# Nanobody substitutions against a glycoside hydrolase family 97 domain

The target is the glycoside hydrolase family 97 C-terminal domain-containing protein from Bacteroides thetaiotaomicron.

Target sequence: MQTLFWYDKPSFYNNEPEITFFENLPTVFDDSTVLLGEPGKQVFMARRKKDDWFVGGITNNNGSNEIITLNFLEPDKTYLAIVYTDDENERTSTHVKCSSFLTDSSQQMKFKLKPSGGVAIHFVPVMRGERIKYKKYKGQWL

Starting nanobody, numbered sequentially along the chain: QVQLVESGGGLVQAEGSLRLSCLVSGDVSGFYLLGWYRQAPGKQREFVARIDDSGSIDYADSVRGRFTISKDNSKKTLYLQMGSLQPEDTAVYYCRLIDFGTYWGQGTQVTVSS

This is the structural model for those sequences.
């Protein structure tokens, strides 16, 4: 039986305001860009490490519905997007929902951010010869 | 931090067998994907085998039926049992872990002589 511990939800949520969540990710990145950002409302940032992209997004106390364009991804490549969102229905200590989709640079991803909520996405390029069982992202709100 | 260390590579004759191991160490809370990949000289790194967080296993077509991926959670070790080895299997073999981040080992050389 695999014991899977999700991240500590208090750490994920404790630094609620604006950009703090994204700035607390402990890693060194090769590139970064702002996807969306209105001070005091929301921010989405994309950061690359080697061939991987990481997106973090947060919203203020009002929440928001956000659409991000994936044009930061390398053209003509397929990515596995591993999406981490808040899920109030999780009765675990983390309250994190994880879902995975195939996507590419031509798509847009849609997120319903709860008040003071956030999302994290890890984009992993699909390797040569890799059989993919995950479904393509179909434009649904996440 | 998370470290992956492969072992078990070496020189083997065609039709022989090897067992690769990948020890996962560090502050690991779980994984979404664990797998083996390989890179022959002058070629792109390619998929070999994968276990996902539901326990589902998949293989590249070129190794299906000859290779078996497995893991031992108590030892935090991923395995690749390689049978019926062919010269075309010669490559550096890497293990990879995905858990909000991508972690690669340094690789272990497998050389299959004819």
């Amino acid at each position: 039986m695999q014991t899977l511990f999700w991240y500590d939800k208090p750490s994920f949520y404790n630094n609620e305001p604006e950009i703090t969540f994204f700035e607390n990710l402990p890693t060194v990145f090769d590139d970064s860009t702002v996807l969306l950002g209105e001070p005091g409302k929301q921010v989405f940032m994309a950061r690359r490490k080697k061939d991987d992209w990481f997106v973090g997004g947060i919203t203020n106390n009002n929440g928001s519905n956000e659409i991000i364009t994936l044009n930061f991804l390398e053209p003509d490549k397929t990515y596995l997007a591993i999406v981490y969102t808040d899920d109030e229905n999780e009765r675990t200590s983390t309250h994190v929902k994880c879902s995975s989709f195939l996507t590419d640079s031509s798509q847009q991803m849609k997120f319903k951010l709860k008040p003071s909520g956030g999302v994290a996405i890890h984009f992993v390029p699909v390797m040569r010869g890799e059989r993919i069982k995950y479904k393509k992202y179909k434009g649904q709100w996440l | 931090q998370v470290q992956l260390v492969e072992s078990g590579g070496g020189l083997v004759q065609a039709e022989g067998s090897l067992r690769l191991s990948c020890l996962v160490s560090g502050d690991v809370s779980g994984f979404y994907l664990l797998g083996w990949y390989r890179q022959a000289p002058g070629k792109q790194r390619e998929f070999v085998a994968r276990i996902d967080d539901s326990g589902s296993i998949d293989y590249a077509d070129s190794v299906r039926g000859r290779f078996t991926i497995s893991k031992d959670n108590s030892k935090k070790t991923l395995y690749l049992q390689m049978g019926s080895l062919q010269p075309e299997d010669t490559a550096v073999y890497y293990c990879r872990l995905i858990d909000f981040g991508t972690y690669w080992g340094q690789g272990t050389q497998v050389t299959v002589s004819s």

All structures here are modelled, and every binding outcome is predicted from them rather than measured.

## Contacts across the three CDR loops

With the starting design as the running best, Phe31→Met/Leu33→Gly in CDR1 sharply lowers predicted affinity. Position 31 has no stable contact with either side chain, while glycine removes Leu33's light touch on target Leu80 and Tyr134. Binder Tyr32, Arg45 and Phe100 also lose packing contacts, so the substitutions may disturb the loop's shape and how the nanobody sits.

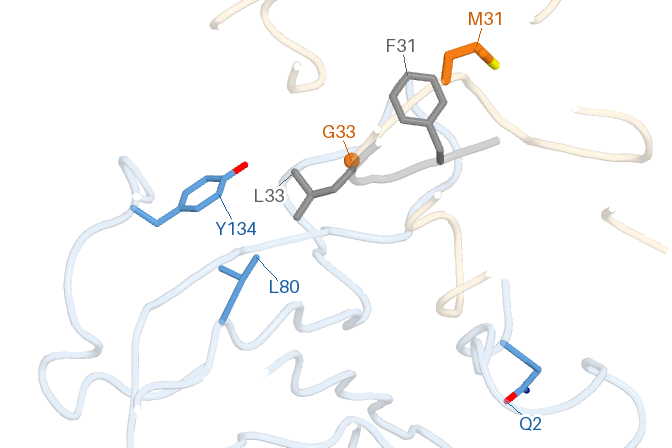
Phe31→Met/Leu33→Gly near target Gln2, Leu80 and Tyr134, with old side chains in gray, new ones in orange and target residues in blue. Here and below, any dashes link polar atoms that lie close in one sampled model; a bond that most other predictions lack is treated as absent in the text.

The affinity of the CDR2 mutant Asp52→Thr/Ser54→Asn is estimated to be lower than that of the running best. Binder Asp52 grazes target Lys133 and Tyr134, threonine grazes only Tyr134, and position 54 stays unengaged. The larger cost probably comes as the pose shifts: binder Arg96 loses its salt bridge to target Glu130, and binder Phe100 loses packing and a backbone hydrogen bond.

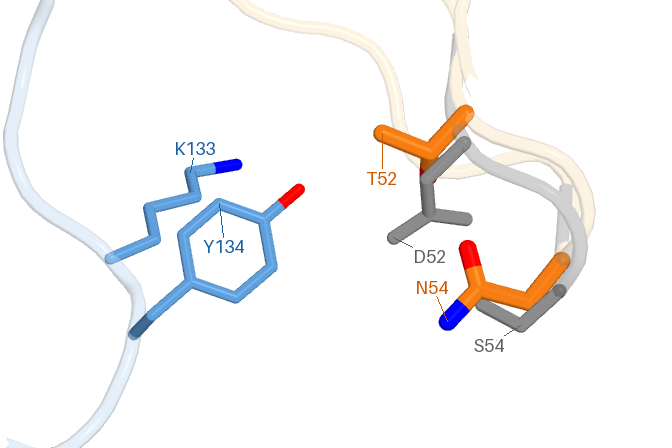
Asp52→Thr/Ser54→Asn beside target Lys133 and Tyr134.

Against the running best, Ile98→Gln/Asp99→Glu in CDR3 is predicted to lose heavily. Ile98 packs against target Val124, and Asp99 just reaches target Tyr84. The mutant cannot be placed reliably, so its contacts are unknown. Polar glutamine may be a poor partner for valine, although the two substitutions cannot be separated.

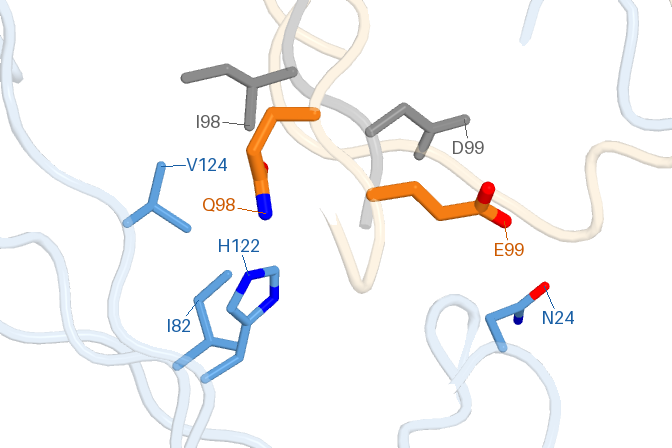
Ile98→Gln/Asp99→Glu with target Asn24, Ile82, His122 and Val124.

The predicted outcome for Ser29→Ile/Phe31→Thr, compared with the running best, is a large loss. Neither original CDR1 residue holds a lasting contact with the target, yet the mutant has no dependable pose. The contacts do not explain this result.

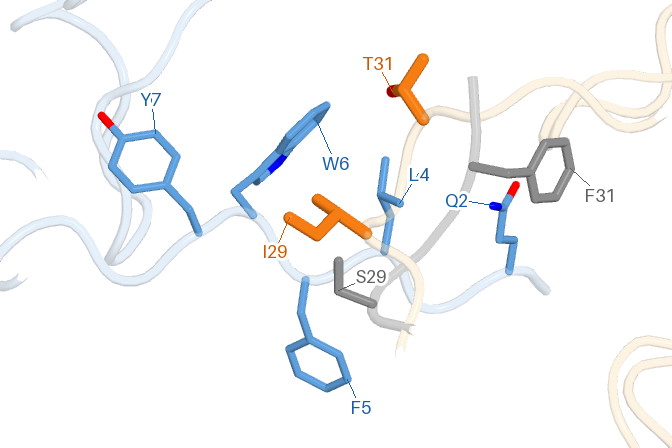
Ser29→Ile/Phe31→Thr overlaid on the earlier design's pose, near target Gln2, Leu4, Phe5, Trp6 and Tyr7.

Applied to this binder, Asp53→Ile in CDR2 is predicted to be detrimental. The aspartate has no regular partner, whereas isoleucine packs against target Met1. However, binder Arg50 stops packing on target Glu130, binder Arg96 loses its salt bridge to that residue, and binder Phe100 leaves target Phe54. One new hydrophobic contact apparently cannot repay these losses, and the starting design remains the running best.

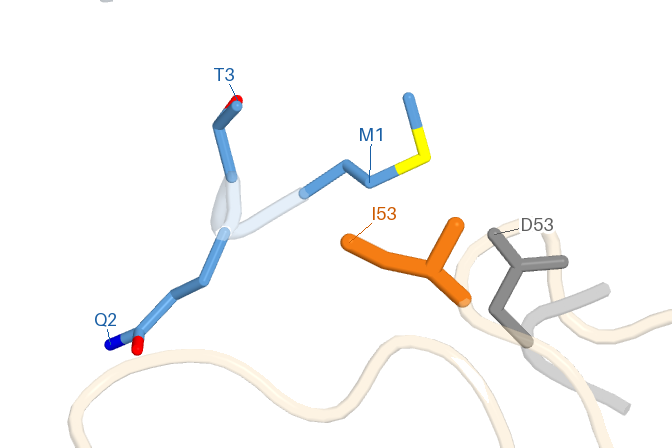
Asp53→Ile beside target Met1, Gln2 and Thr3.

## CDR2 and CDR3 at the target's loop and strands

With the running best as the baseline, Arg50→His/Gly101→Asp raises predicted affinity. In CDR2, Arg50 forms a salt bridge with target Glu130; the shorter histidine hydrogen-bonds to it instead, keeps the packing and adds contact with target Ile132. In CDR3, Asp101 trades glycine's backbone hydrogen bond to target His122 for a salt bridge with target Lys49 and packing on Pro26, while binder Asp99 takes up a backbone bond to His122.

The new charge pair and added packing plausibly outweigh contacts lost at binder Arg45, Phe47 and Phe100, though neither substitution can be credited alone. Both are carried forward.

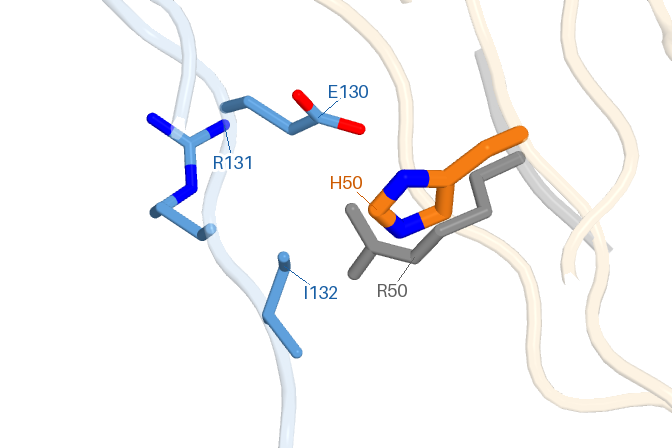
Arg50→His with target Glu130, Arg131 and Ile132.

The affinity of Ser54→Arg/Asp99→Gly is estimated to be higher than that of this new running best. Ser54 in CDR2 has no lasting contact, but the long arginine packs on target Tyr134 and hydrogen-bonds to the backbone of Lys133. In CDR3, Gly99 keeps the backbone bond to target His122 and gives up one to Tyr84. The pose shifts, bringing binder Leu34 onto target Phe5 and binder Arg45 onto target Met127. Arginine's reach, glycine's flexibility or both may help, and the pair joins the running best.

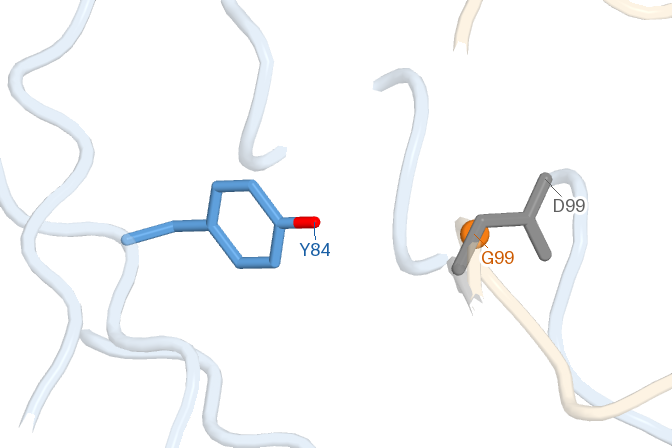
Asp99→Gly beside target Tyr84.

## CDR1 and neighbouring parts of the interface

Against the running best, Val28→Trp/Ser29→Arg likely loses on binding by a wide margin. In the current pose, CDR1 Val28 rests on target Trp6 and Ser29 brushes target Pro10. No trustworthy pose emerges for the mutant. Both replacements are much larger, so crowding near the target's N-terminal segment is one possible cause.

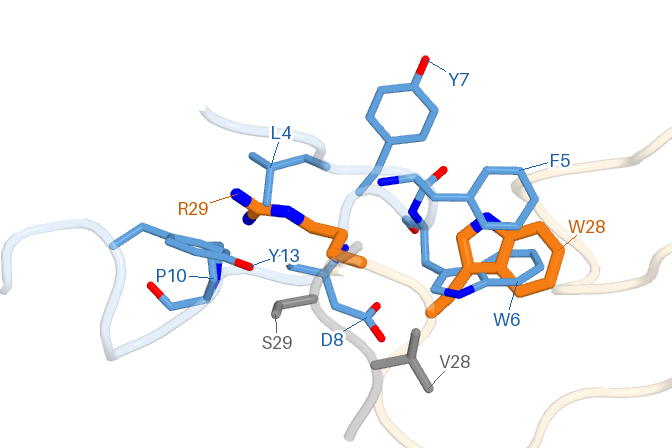
Val28→Trp/Ser29→Arg overlaid on the earlier design's pose, near target Phe5, Trp6, Tyr7 and Pro10.

For Phe31→Tyr/Thr102→Ser, the predicted outcome relative to the running best is a loss. Phe31 now packs on target Phe5, whereas tyrosine only skims Trp6. In CDR3, serine preserves threonine's hydrogen bond to target Asp52. Binder Leu33 and Leu34 lose packing, and the Arg96 salt bridge breaks. All three mutants that replace Phe31 fare worse, suggesting that it supports CDR1, although each carries a second substitution.

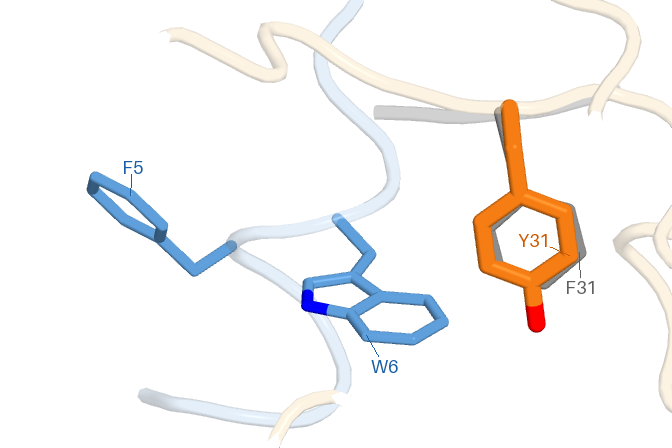
Phe31→Tyr beside target Phe5 and Trp6.

Tyr32→Ile in CDR1 is predicted to be beneficial for binding. Tyrosine packs on target Ile82 and Cys98 and hydrogen-bonds to Tyr84. Isoleucine retains only Ile82 and adds target Tyr134. As the pose shifts, binder Trp104 replaces Arg45 against target Met127, and binder Leu34 leaves target Phe5. A compact, branched side chain seems to fit this hydrophobic patch well enough to make up for the lost hydrogen bond. Ile32 is carried forward.

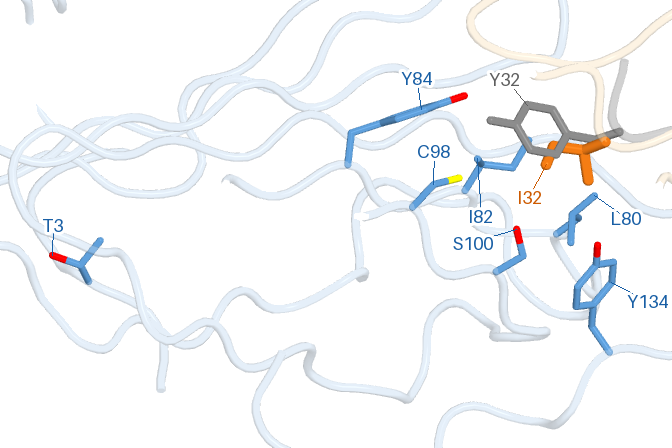
Tyr32→Ile among target Leu80, Ile82, Tyr84, Cys98 and Tyr134.

With the updated running best as the baseline, Ser56→Trp in CDR2 keeps predicted affinity about level. Serine makes only glancing contact with target Lys133, while tryptophan packs against it. Aromatic rings can lie well along a lysine's hydrocarbon chain, but this contact appears to add little, so Ser56 stays.

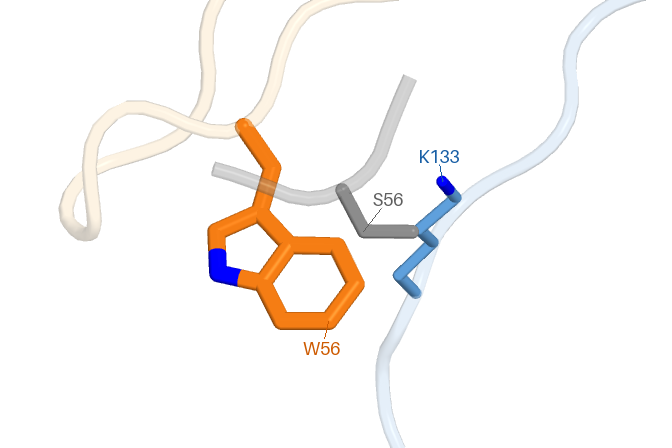
Ser56→Trp beside target Lys133.

The affinity of Leu33→Tyr/Ile57→Leu is estimated to fall below that of the running best. Leu33 packs on target Ile132, and tyrosine extends that contact to Leu80 and Tyr134. Position 57 in CDR2 remains unengaged. Meanwhile, binder His50 loses its hydrogen bond to the target Arg131 backbone, and binder Trp104 leaves target Met127. The larger ring may win local packing at the expense of the overall fit.

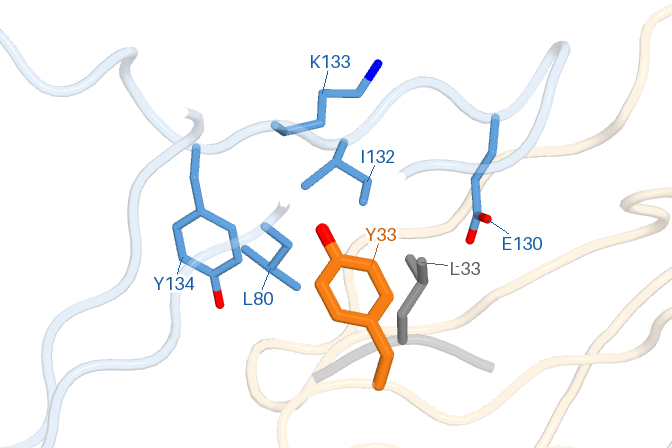
Leu33→Tyr with target Leu80, Glu130, Ile132, Lys133 and Tyr134.

## CDR3 and the flanking contacts

Against the running best, Phe100→Leu likely ties on binding. Leucine still packs on target Tyr84, although the position loses its backbone hydrogen bonds to Tyr84 and His122. Binder Arg45 replaces Trp104 at target Met127. Hydrophobic contact seems to matter more here than an aromatic ring, but with no predicted gain, Phe100 is retained.

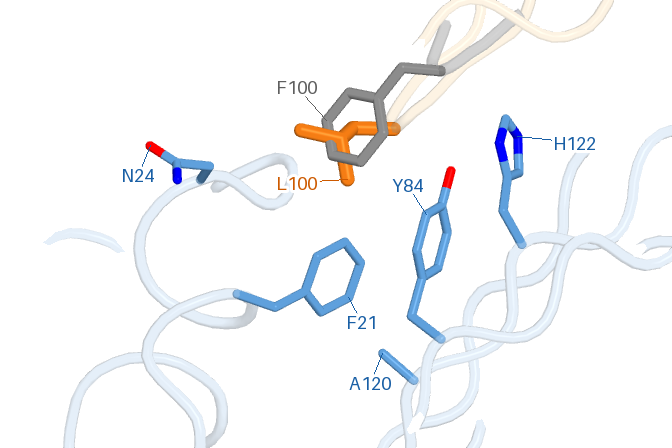
Phe100→Leu among target Phe21, Asn24, Tyr84, Ala120 and His122.

The predicted outcome for Asp101→Gly/Thr102→Ser, measured against the running best, is a large loss. Asp101 pairs with target Lys49 and packs on target Phe54, despite lying near the like-charged target Asp52; glycine makes only faint contacts. Thr102 hydrogen-bonds to target Asp52 and His122, whereas serine here just packs on Val124. Binder Phe47, His50 and Arg54 lose packing too. Since serine kept the Asp52 bond in an earlier mutant, losing the salt bridge may be what unsettles CDR3, but this pair cannot establish that.

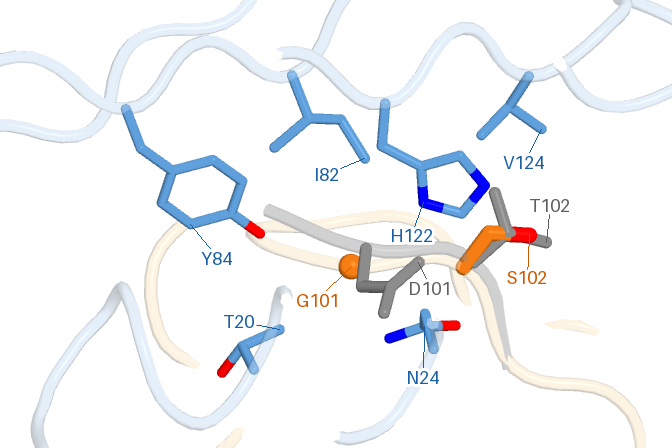
Asp101→Gly/Thr102→Ser with the old binder overlaid on the new pose, near target Thr20, Asn24, Ile82, Tyr84, His122 and Val124.

Applied to this binder, Arg96→Gly/Thr102→Ser is predicted to be strongly detrimental. Glycine cannot supply Arg96's salt bridge to target Glu130, and serine alters the residue bonded to target Asp52 and His122. The mutant's placement is too uncertain to assign contacts. The salt bridge also disappears in several other weaker mutants, which suggests that it is an anchor, although Thr102→Ser may contribute.

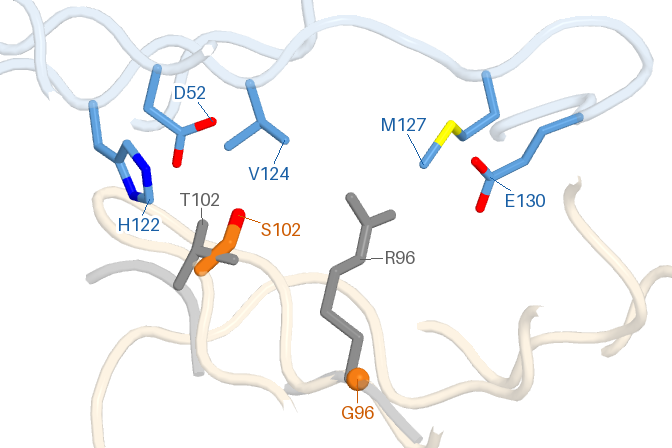
Arg96→Gly/Thr102→Ser overlaid on the earlier design's pose, near target Asp52, His122, Val124, Met127 and Glu130.

With the running best as the baseline, Ile32→Leu/Tyr59→Gly lowers predicted affinity. In CDR1, leucine keeps the contact with target Ile82 but misses Tyr134. In CDR2, glycine preserves Tyr59's backbone hydrogen bond to target Arg131. The pose shifts, and binder Trp104 leaves target Met127. Isoleucine's branching may fit better, or glycine may loosen CDR2.

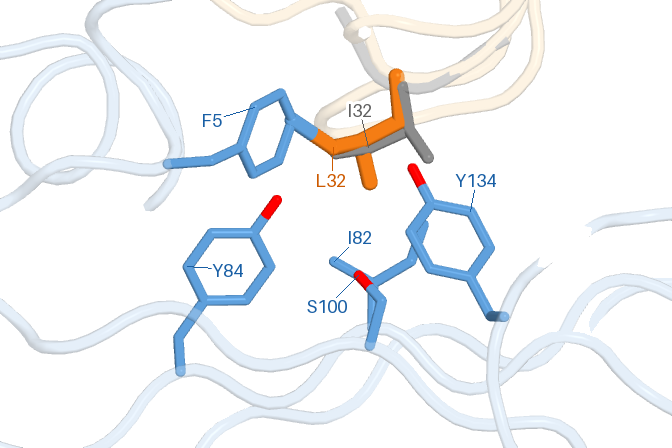
Ile32→Leu with the old binder overlaid on the new pose, near target Phe5, Ile82, Tyr84, Ser100 and Tyr134.

## What this target wants from a binder

The best design overall carries Tyr32→Ile/Arg50→His/Ser54→Arg/Asp99→Gly/Gly101→Asp. Its interface is modelled with confidence, and it is predicted to bind far better than the starting nanobody.

Final sequence: QVQLVESGGGLVQAEGSLRLSCLVSGDVSGFILLGWYRQAPGKQREFVAHIDDRGSIDYADSVRGRFTISKDNSKKTLYLQMGSLQPEDTAVYYCRLIGFDTYWGQGTQVTVSS

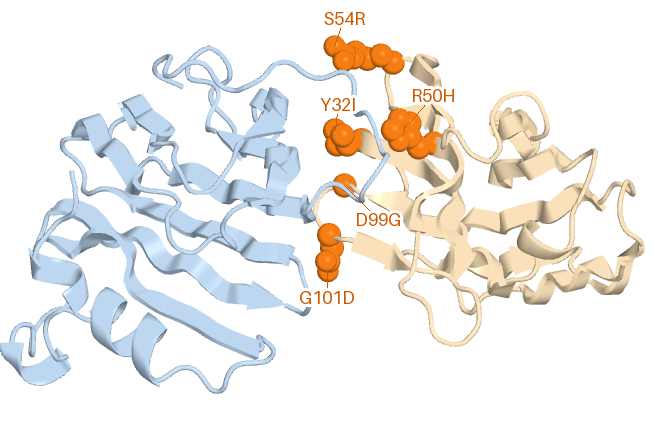
The final complex, with the target in pale blue, the binder in pale orange and side chains that differ from the start as orange spheres.

Along the target loop from Met127 to Tyr134, the predictions favor polar partners supported by packing. Target Glu130 takes a salt bridge from binder Arg96 and hydrogen bonds from Tyr37 and His50. Target Arg131 pairs with the binder's acidic Asp58 and Asp61, while target Tyr134 meets binder Ile32, Asp53 and Arg54. The framework aromatics Tyr37, Phe47 and Trp104 cover the start of this loop.

On the target's strands, the predictions favor hydrophobic binder side chains: isoleucine at 32 against Ile82, isoleucine at 98 against Val124, and phenylalanine or leucine at 100 against Tyr84. They also favor an acid at binder position 101 for target Lys49, threonine at 102 for target Asp52 and His122, and backbone bonds from binder Gly99 and Phe100 to His122.

The predictions weigh against replacing binder Arg96 or Asp101 with glycine, exchanging Phe31 or Leu33, and adding bulk at 28 and 29, though this evidence comes from paired substitutions. Above all, they discourage extra local packing that costs established contacts with the target's Met127 to Tyr134 loop.